# Fitting a minibinder to a sheet surface on phytanoyl-CoA dioxygenase

How can a small protein cover greasy side chains while also satisfying nearby charges and backbone groups? That is the problem posed by this stretch of strands and loops on phytanoyl-CoA dioxygenase from a Poribacteria bacterium. The binder has 64 residues, with two helices joined by a long loop. All structures and effects here come from computation, not experiment.

Target sequence: MGPNVQLHHTKLFYKGTGKGIGFPMHQDAAWMRHEQNSQLAAIIHLTDATEEMGCLKIYPKSHQLGHFPLFNQRGRYLYPDLYPIDRATAVPVRRGQVLFFHYLTIHGSDINYSKQIRKTVLIQVNDPTDKSINGQHDRGHSQGLMLAGSSAF

Starting binder: HSAPGLTLRQFRDIMRFVLQEMKNQKEELEIEGVNETGLTKEEIINEMAELFEVVLNRVEELLQ

The predicted pose of the binder on its target:
């Protein structure tokens, strides 16, 4: 990523006890593909995120494997038989820690089984010269904000 | 921790922007997760902004 950074997306997560079935394994690139694959995610943890709280689970170095075909393309998730969540590496973190991963990293999470609310903030950034291919989420909040440089827009 | 191609100063600047949007209750801010406590979006954002500012202050200290 060059000297300039473009903010693509910001999302707040407020996940209470027993919410949903979690997120099946996926790559963020399935929703927001870019020509140079420069995008990365930062998850800022406002609370602890333990395994019981449904912390992030990843397949380490999976970003090196490139784009994967989607299962039924419903929800843009990977085939469960190839990358099941129960074989992924859990990444528990403490409050105040920030977890960075590439948008091609295969990741997901289980549901929050604890009595505590998991609170995180997701920030997604990319190189401003790295153009979006299909336009999904191009209308995200704060899209086009430039930091430490000039806007490419 | 540092990310490839993202400096700590750049990350701090992003966090400053995000905190300001939270304090301003920007309608564009997305929140995921169903609130079971009966809190409003405004109350949730205020709570998260307080916690976020604590983290931002730690990042600011690293840059001094």
């Amino acid at each position: 990523m060059g000297p300039n950074v473009q903010l693509h997306h910001t999302k707040l997560f407020y996940k209470g006890t027993g919410k949903g079935i979690g997120f099946p394994m996926h790559q963020d690139a399935a929703w927001m593909r870019h020509e140079q694959n420069s995008q990365l995610a930062a998850i800022i943890h406002l609370t602890d995120a333990t395994e019981e709280m449904g912390c992030l689970k990843i397949y380490p170095k999976s970003h090196q494997l490139g784009h994967f075909p989607l299962f039924n393309q419903r929800g843009r998730y990977l085939y469960p038989d190839l990358y099941p969540i129960d074989r992924a590496t859990a990444v528990p973190v403490r409050r105040g820690q920030v977890l960075f991963f590439h948008y091609l990293t295969i990741h997901g999470s289980d549901i929050n089984y604890s009595k505590q609310i998991r609170k995180t903030v997701l920030i997604q950034v990319n190189d401003p010269t790295d153009k979006s291919i299909n336009g999904q989420h191009d209308r995200g909040h704060s899209q086009g904000l430039m930091l430490a440089g000039s806007s490419a827009f | 921790h540092s990310a490839p191609g993202l400096t700590l100063r750049q990350f701090r600047d992003i966090m400053r922007f995000v905190l300001q949007e939270m304090k301003n209750q920007k309608e564009e801010l997305e929140i995921e997760g169903v609130n079971e406590t009966g809190l409003t979006k405004e109350e949730i954002i205020n709570e998260m902004a307080e916690l976020f500012e604590v983290v931002l202050n730690r990042v600011e200290e690293l840059l001094q």

Each step makes one or more swaps in the working design, the best binder so far, and is judged against it.

## The two helices

Q: What verdict would you give Glu47Trp for binding the target?

A: Strongly unfavourable; predicted binding falls sharply. In helix 2, Glu47 hydrogen-bonds to and rests against the target's Tyr14, and forms a salt bridge with its Lys119. Tryptophan is bulky and uncharged, which probably spoils this pairing, although the variant's placement is too uncertain to show new contacts.

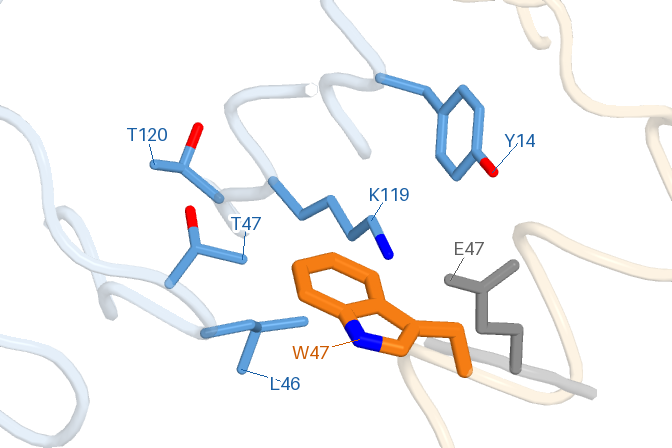
Glu47Trp, overlaid on the earlier pose near target Tyr14 and Lys119, with the old side chain gray, the new one orange and target residues blue. In every panel, a dashed line is a polar contact in that particular model; the text counts only contacts that most of the models share.

Q: Hypothetically, would Phe11Trp, Val34Glu and Glu36Asp together make binding worse or better?

A: Neither, in the model. In helix 1, Trp11 covers the same target patch as phenylalanine (Ala42, Ile44, Val98 and Phe100) and also reaches Ile123. In the loop, Glu34 loses valine's packing against target Lys19, while Asp36 preserves the salt bridge to it. The starting design stays.

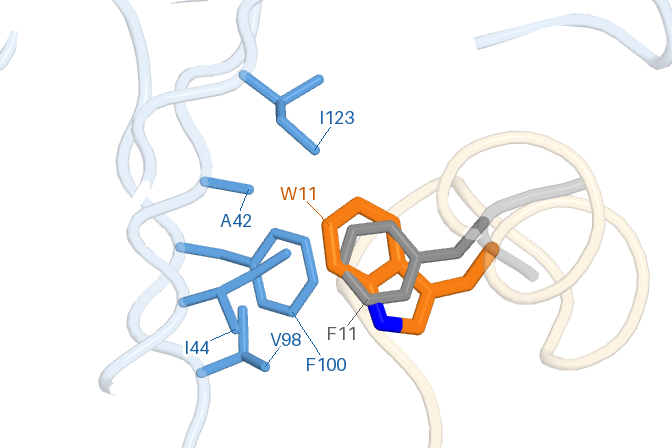
Phe11Trp with target Ala42, Ile44, Val98, Phe100 and Ile123.

Q: Is Phe17Tyr expected to be affinity-enhancing or affinity-reducing?

A: Expected to be neither. This helix 1 ring still lies against target Leu7 and Leu145 but leaves Ser142. The added hydroxyl finds no hydrogen-bond partner on the target, and the swap is dropped.

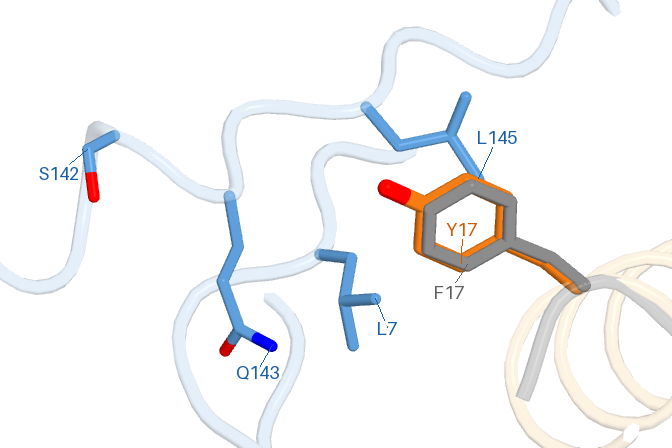
Phe17Tyr with target Leu7, Ser142 and Leu145.

Q: How would you rate Phe17Val, Leu29Thr and Met48Gln together for affinity?

A: Negative, by prediction. Val17 trades target Leu7 and Ser142 for Leu147, and the loop's Thr29 meets target Leu12. In helix 2, Met48 covers target Leu12, Tyr14 and Leu46; glutamine keeps only Leu46 and adds a hydrogen bond to the Phe13 backbone. Lost hydrophobic cover may be the cost, but no swap can be singled out. None is kept.

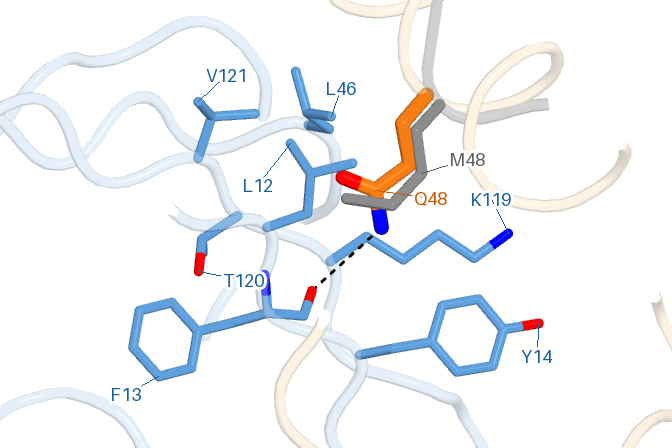
Met48Gln with target Leu12, Phe13, Tyr14 and Leu46.

Q: What is your verdict on Ala3Met, Ile44Met and Ile45Met together?

A: Neutral; computed binding is flat. Near the binder's N-terminus, Met3 reaches target Phe100. In helix 2, Met44 stays on target Tyr14 and Met45 settles against Leu12. Meanwhile the binder's loop loses its polar links to target His9 and Lys15, perhaps offsetting the extra packing. The working design is unchanged.

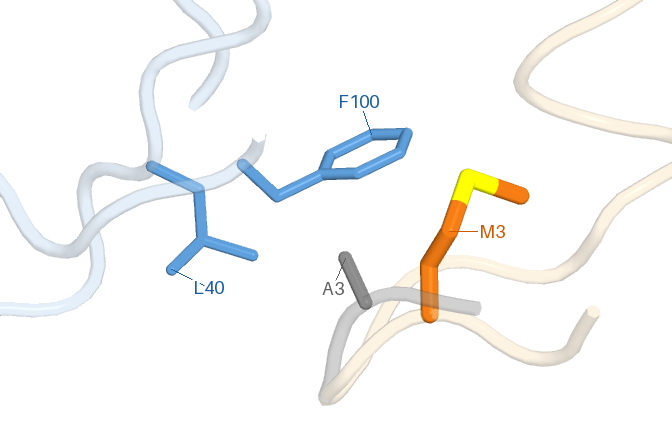
Ala3Met with target Leu40 and Phe100.

## The connecting loop and the N-terminus

Q: Would Leu29Glu, Glu32Ser and Arg58Ala together leave the binder worse or better at binding?

A: Much worse, the model predicts. The loop's Glu32 forms salt bridges with target Lys11 and Lys15 and backbone hydrogen bonds with Leu12 and Tyr14. Serine retains only the Tyr14 bond. Positions 29 and 58 lose only glancing contacts, but the binder shifts and its Glu30 lets go of target His9 and Leu12. The loop's loosened grip is a plausible cause, though the swaps cannot be separated. All are discarded.

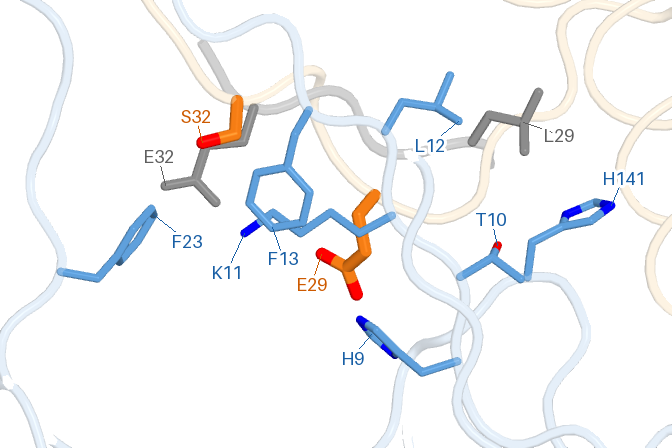
Glu32Ser and Leu29Glu with target His9, Lys11, Leu12 and Phe13.

Q: Should Glu21Leu be expected to enhance or reduce affinity?

A: Expected to do neither. Helix 1 gives up a hydrogen bond to target Ser142, which leucine merely brushes. That bond seems dispensable, but the swap earns no place.

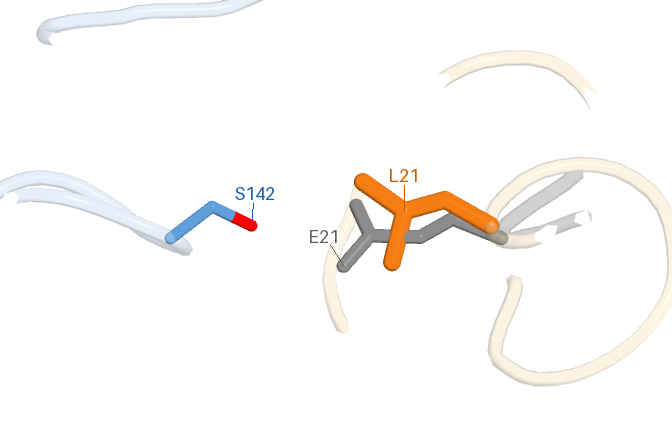
Glu21Leu with target Ser142.

Q: Is Ser2His positive, negative or null for affinity?

A: Positive, by prediction. Neither residue holds a lasting contact with the target from this spot in the N-terminal tail, so the contacts leave the gain unexplained. His2 enters the working design.

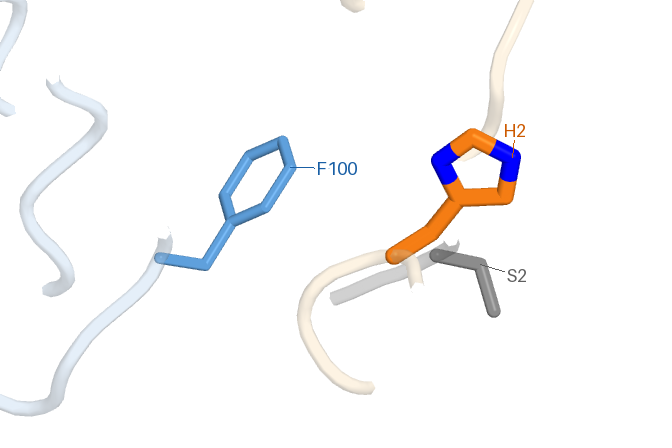
Ser2His with target Phe100.

Q: What verdict does Ile31Leu earn for binding?

A: Neutral; predicted binding is level. Both isomers rest on target Leu12, suggesting that this loop position is indifferent to where the side chain branches. Ile31 stays.

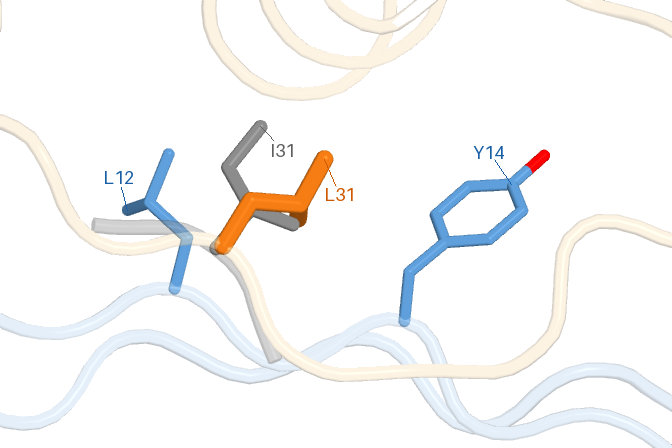
Ile31Leu with target Leu12 and Tyr14.

Q: Hypothetically, would His1Ser, Glu21Arg and Glu36Gln together worsen or improve binding?

A: Improve it, according to the model. Position 1 makes no stable contact before or after. Arg21 gives up glutamate's hydrogen bond, which in this design goes to target His141, and only grazes Leu7. Gln36, like Glu36 in this design, skims target Gly16, Thr17 and Lys19. Elsewhere, binder Gln10 gains a hydrogen bond to the target's Gly2 backbone, while other contacts come and go. No single cause emerges, and all three swaps carry forward.

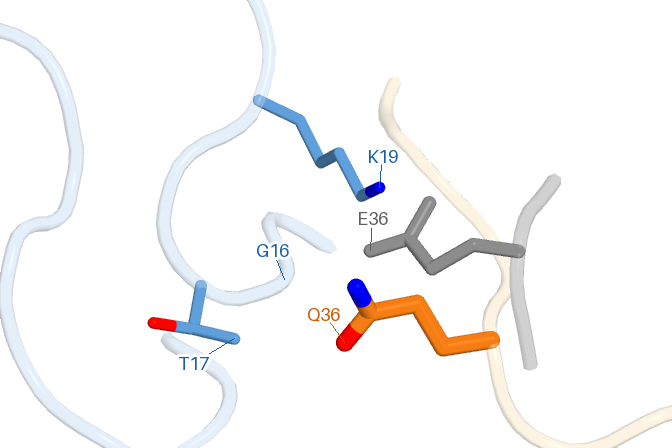
Glu36Gln with target Gly16, Thr17 and Lys19.

## Around the hydrophobic face

Q: In this working design, is Phe17Tyr expected to enhance or reduce affinity?

A: Expected to do neither. Tyrosine keeps target Leu7 and adds Leu145, but the hydroxyl again goes unpaired. Phe17 remains.

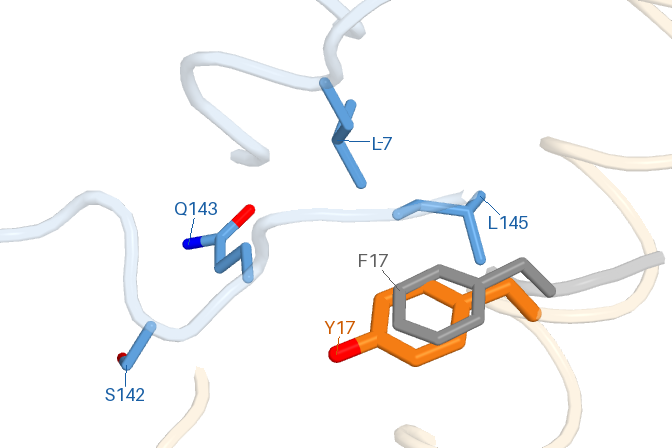
Phe17Tyr with target Leu7 and Leu145.

Q: How would you rate Leu51Glu for affinity?

A: Null, by prediction. This helix 2 position stays against target Leu46 and gains a salt bridge with Lys119. The cost of pulling a charge from water may cancel the benefit, and some packing elsewhere is lost. Leu51 stays.

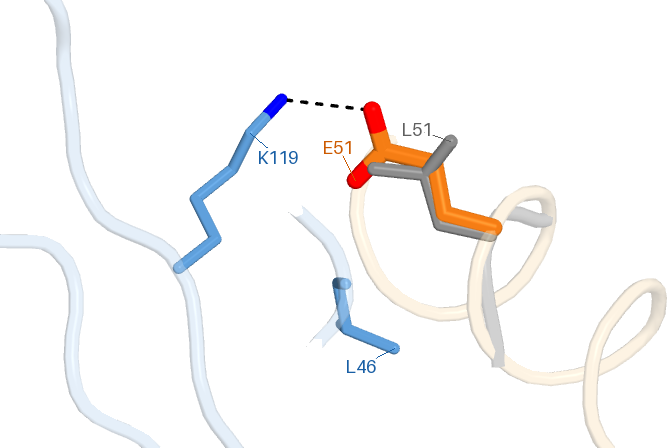
Leu51Glu with target Leu46 and Lys119.

Q: What verdict would you give His2Phe?

A: Neutral; modelled binding is flat. Phenylalanine sits against target Phe100, which histidine hardly reaches. An extra aromatic contact from the tail apparently adds little, and His2 is retained.

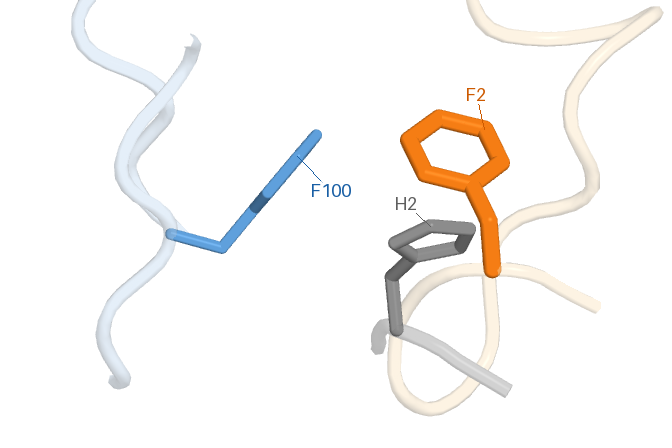
His2Phe with target Phe100, the old binder overlaid on the new pose.

Q: Would Glu47Tyr make this binder worse or better at binding?

A: Far worse, in the prediction. Tyrosine leans on target Lys119, but the salt bridge and the hydrogen bond to target Tyr14 disappear, and the binder shifts. Together with the tryptophan result, this suggests that the spot needs a carboxylate, has no room for a large ring, or both. Glu47 stays.

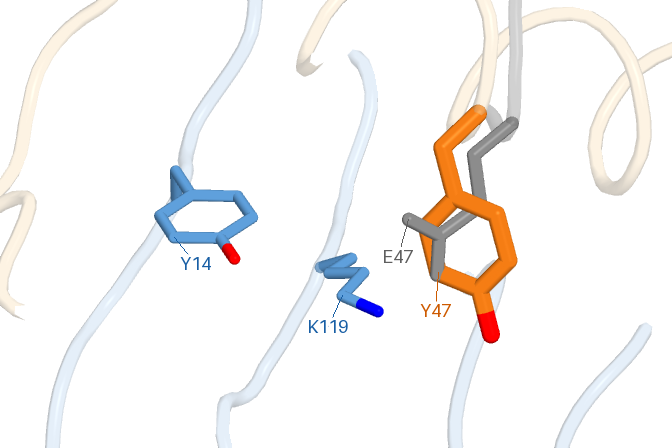
Glu47Tyr with target Tyr14 and Lys119.

## The loop, helix 1 and the tail

Q: Is Ile31Val expected to be affinity-enhancing or affinity-reducing?

A: Expected to be neither. The shorter side chain keeps target Leu12 but no longer reaches Tyr14. Isoleucine, leucine and valine all seem adequate here, so the working design stands.

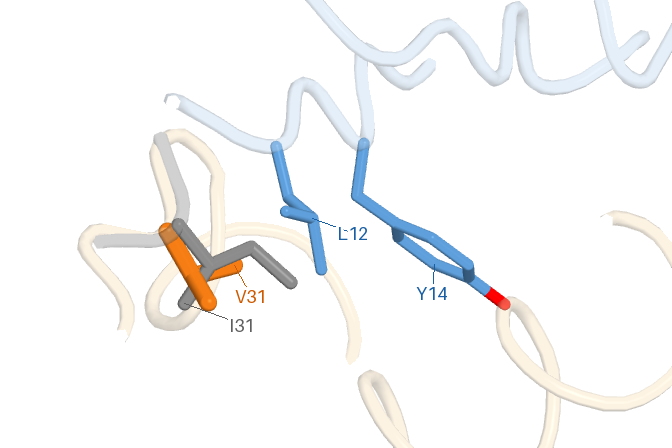
Ile31Val with target Leu12 and Tyr14.

Q: Would you rate Phe17Leu, Glu32Asp and Gln36Met together as positive, negative or null?

A: Null for predicted affinity. Leu17 has only slight contact with target Leu7, and Met36 drifts clear of the target. Asp32 loses target Phe23 and the Lys11 salt bridge, yet keeps its backbone hydrogen bonds to Leu12 and Tyr14. This hints that backbone pairing matters more than that bridge. The swaps are set aside.

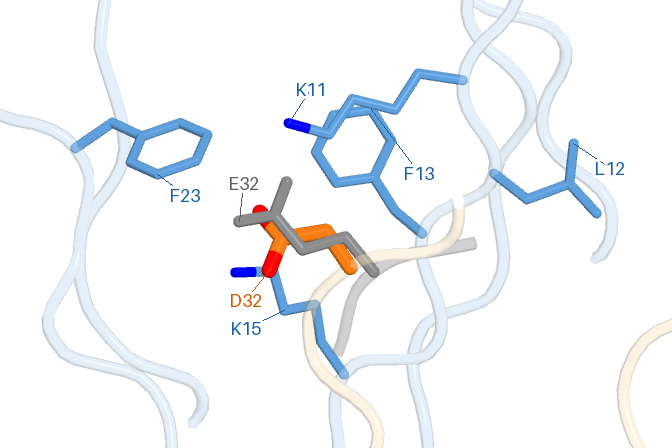
Glu32Asp with target Lys11, Leu12, Phe13 and Phe23.

Q: What is your verdict on Ile14Leu?

A: Neutral; computed binding holds steady. This helix 1 side chain moves from target Val5 and Ile123 to Leu7 and Val125, apparently an even exchange of hydrophobic partners. Ile14 remains.

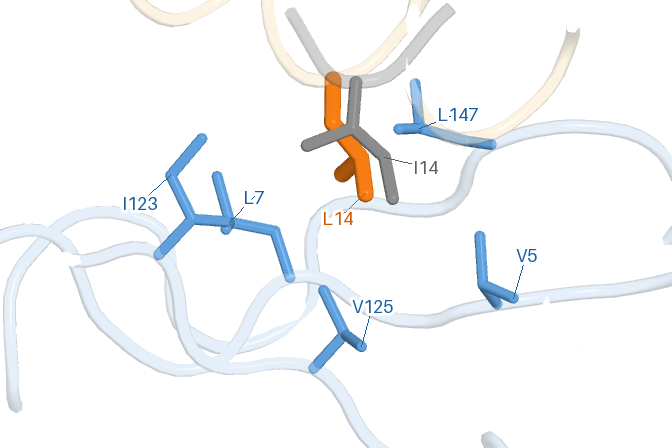
Ile14Leu with target Val5, Leu7, Ile123 and Val125.

Q: Hypothetically, would Pro4Val make binding worse or better?

A: Better, the model predicts. Proline in the tail scarcely meets target Leu40. Valine nestles against target Val125, Asn126 and Asp127 and forms a backbone hydrogen bond with Ser38, as the binder shifts and sheds some contacts elsewhere. Unlike proline, valine has a backbone NH and can adopt a more extended shape, which may let the tail dock. Val4 is kept.

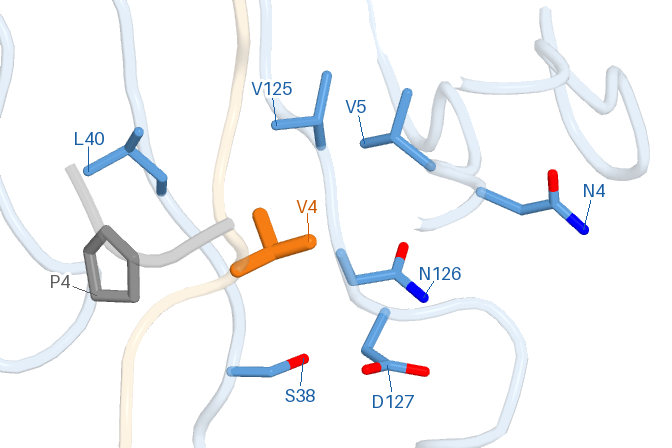
Pro4Val with target Ser38, Leu40, Val125, Asn126 and Asp127.

## The whole interface

The best design carries His1Ser, Ser2His, Pro4Val, Glu21Arg and Glu36Gln. Its interface is modelled with confidence, and its predicted binding is far better than the starting binder's.

Final binder: SHAVGLTLRQFRDIMRFVLQRMKNQKEELEIEGVNQTGLTKEEIINEMAELFEVVLNRVEELLQ

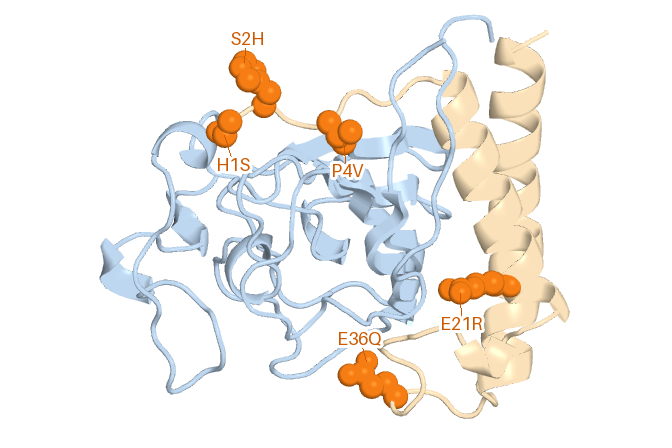
The final complex, with the target pale blue, the binder pale orange and side chains that differ from the start as orange spheres.

The predictions favour hydrophobic cover over the target's strands. Binder Phe11 sits on target Ala42, Ile44, Val98 and Phe100, while binder Ile14 and Val18 meet target Ile123. From helix 2, Met48, Phe52 and Val55 together cover target Leu12, Tyr14, Ile44, Leu46 and Val121. Several of these positions were never varied, so their roles rest on contacts alone.

Around that core, the predictions favour glutamate at binder position 47, facing target Tyr14 and Lys119. They also favour a loop whose Glu30 and Glu32 pair with the target's backbone at Leu12 and Tyr14, with a branched aliphatic residue at 31, and valine over proline at position 4. His2 and the Ser1, Arg21 and Gln36 combination help for unclear reasons.

The predictions argue against large aromatics at 47 and, less directly, against changes that loosen the loop's backbone pairing or thin the hydrophobic cover around Met48. An extra contact at the rim is not enough by itself to raise predicted affinity.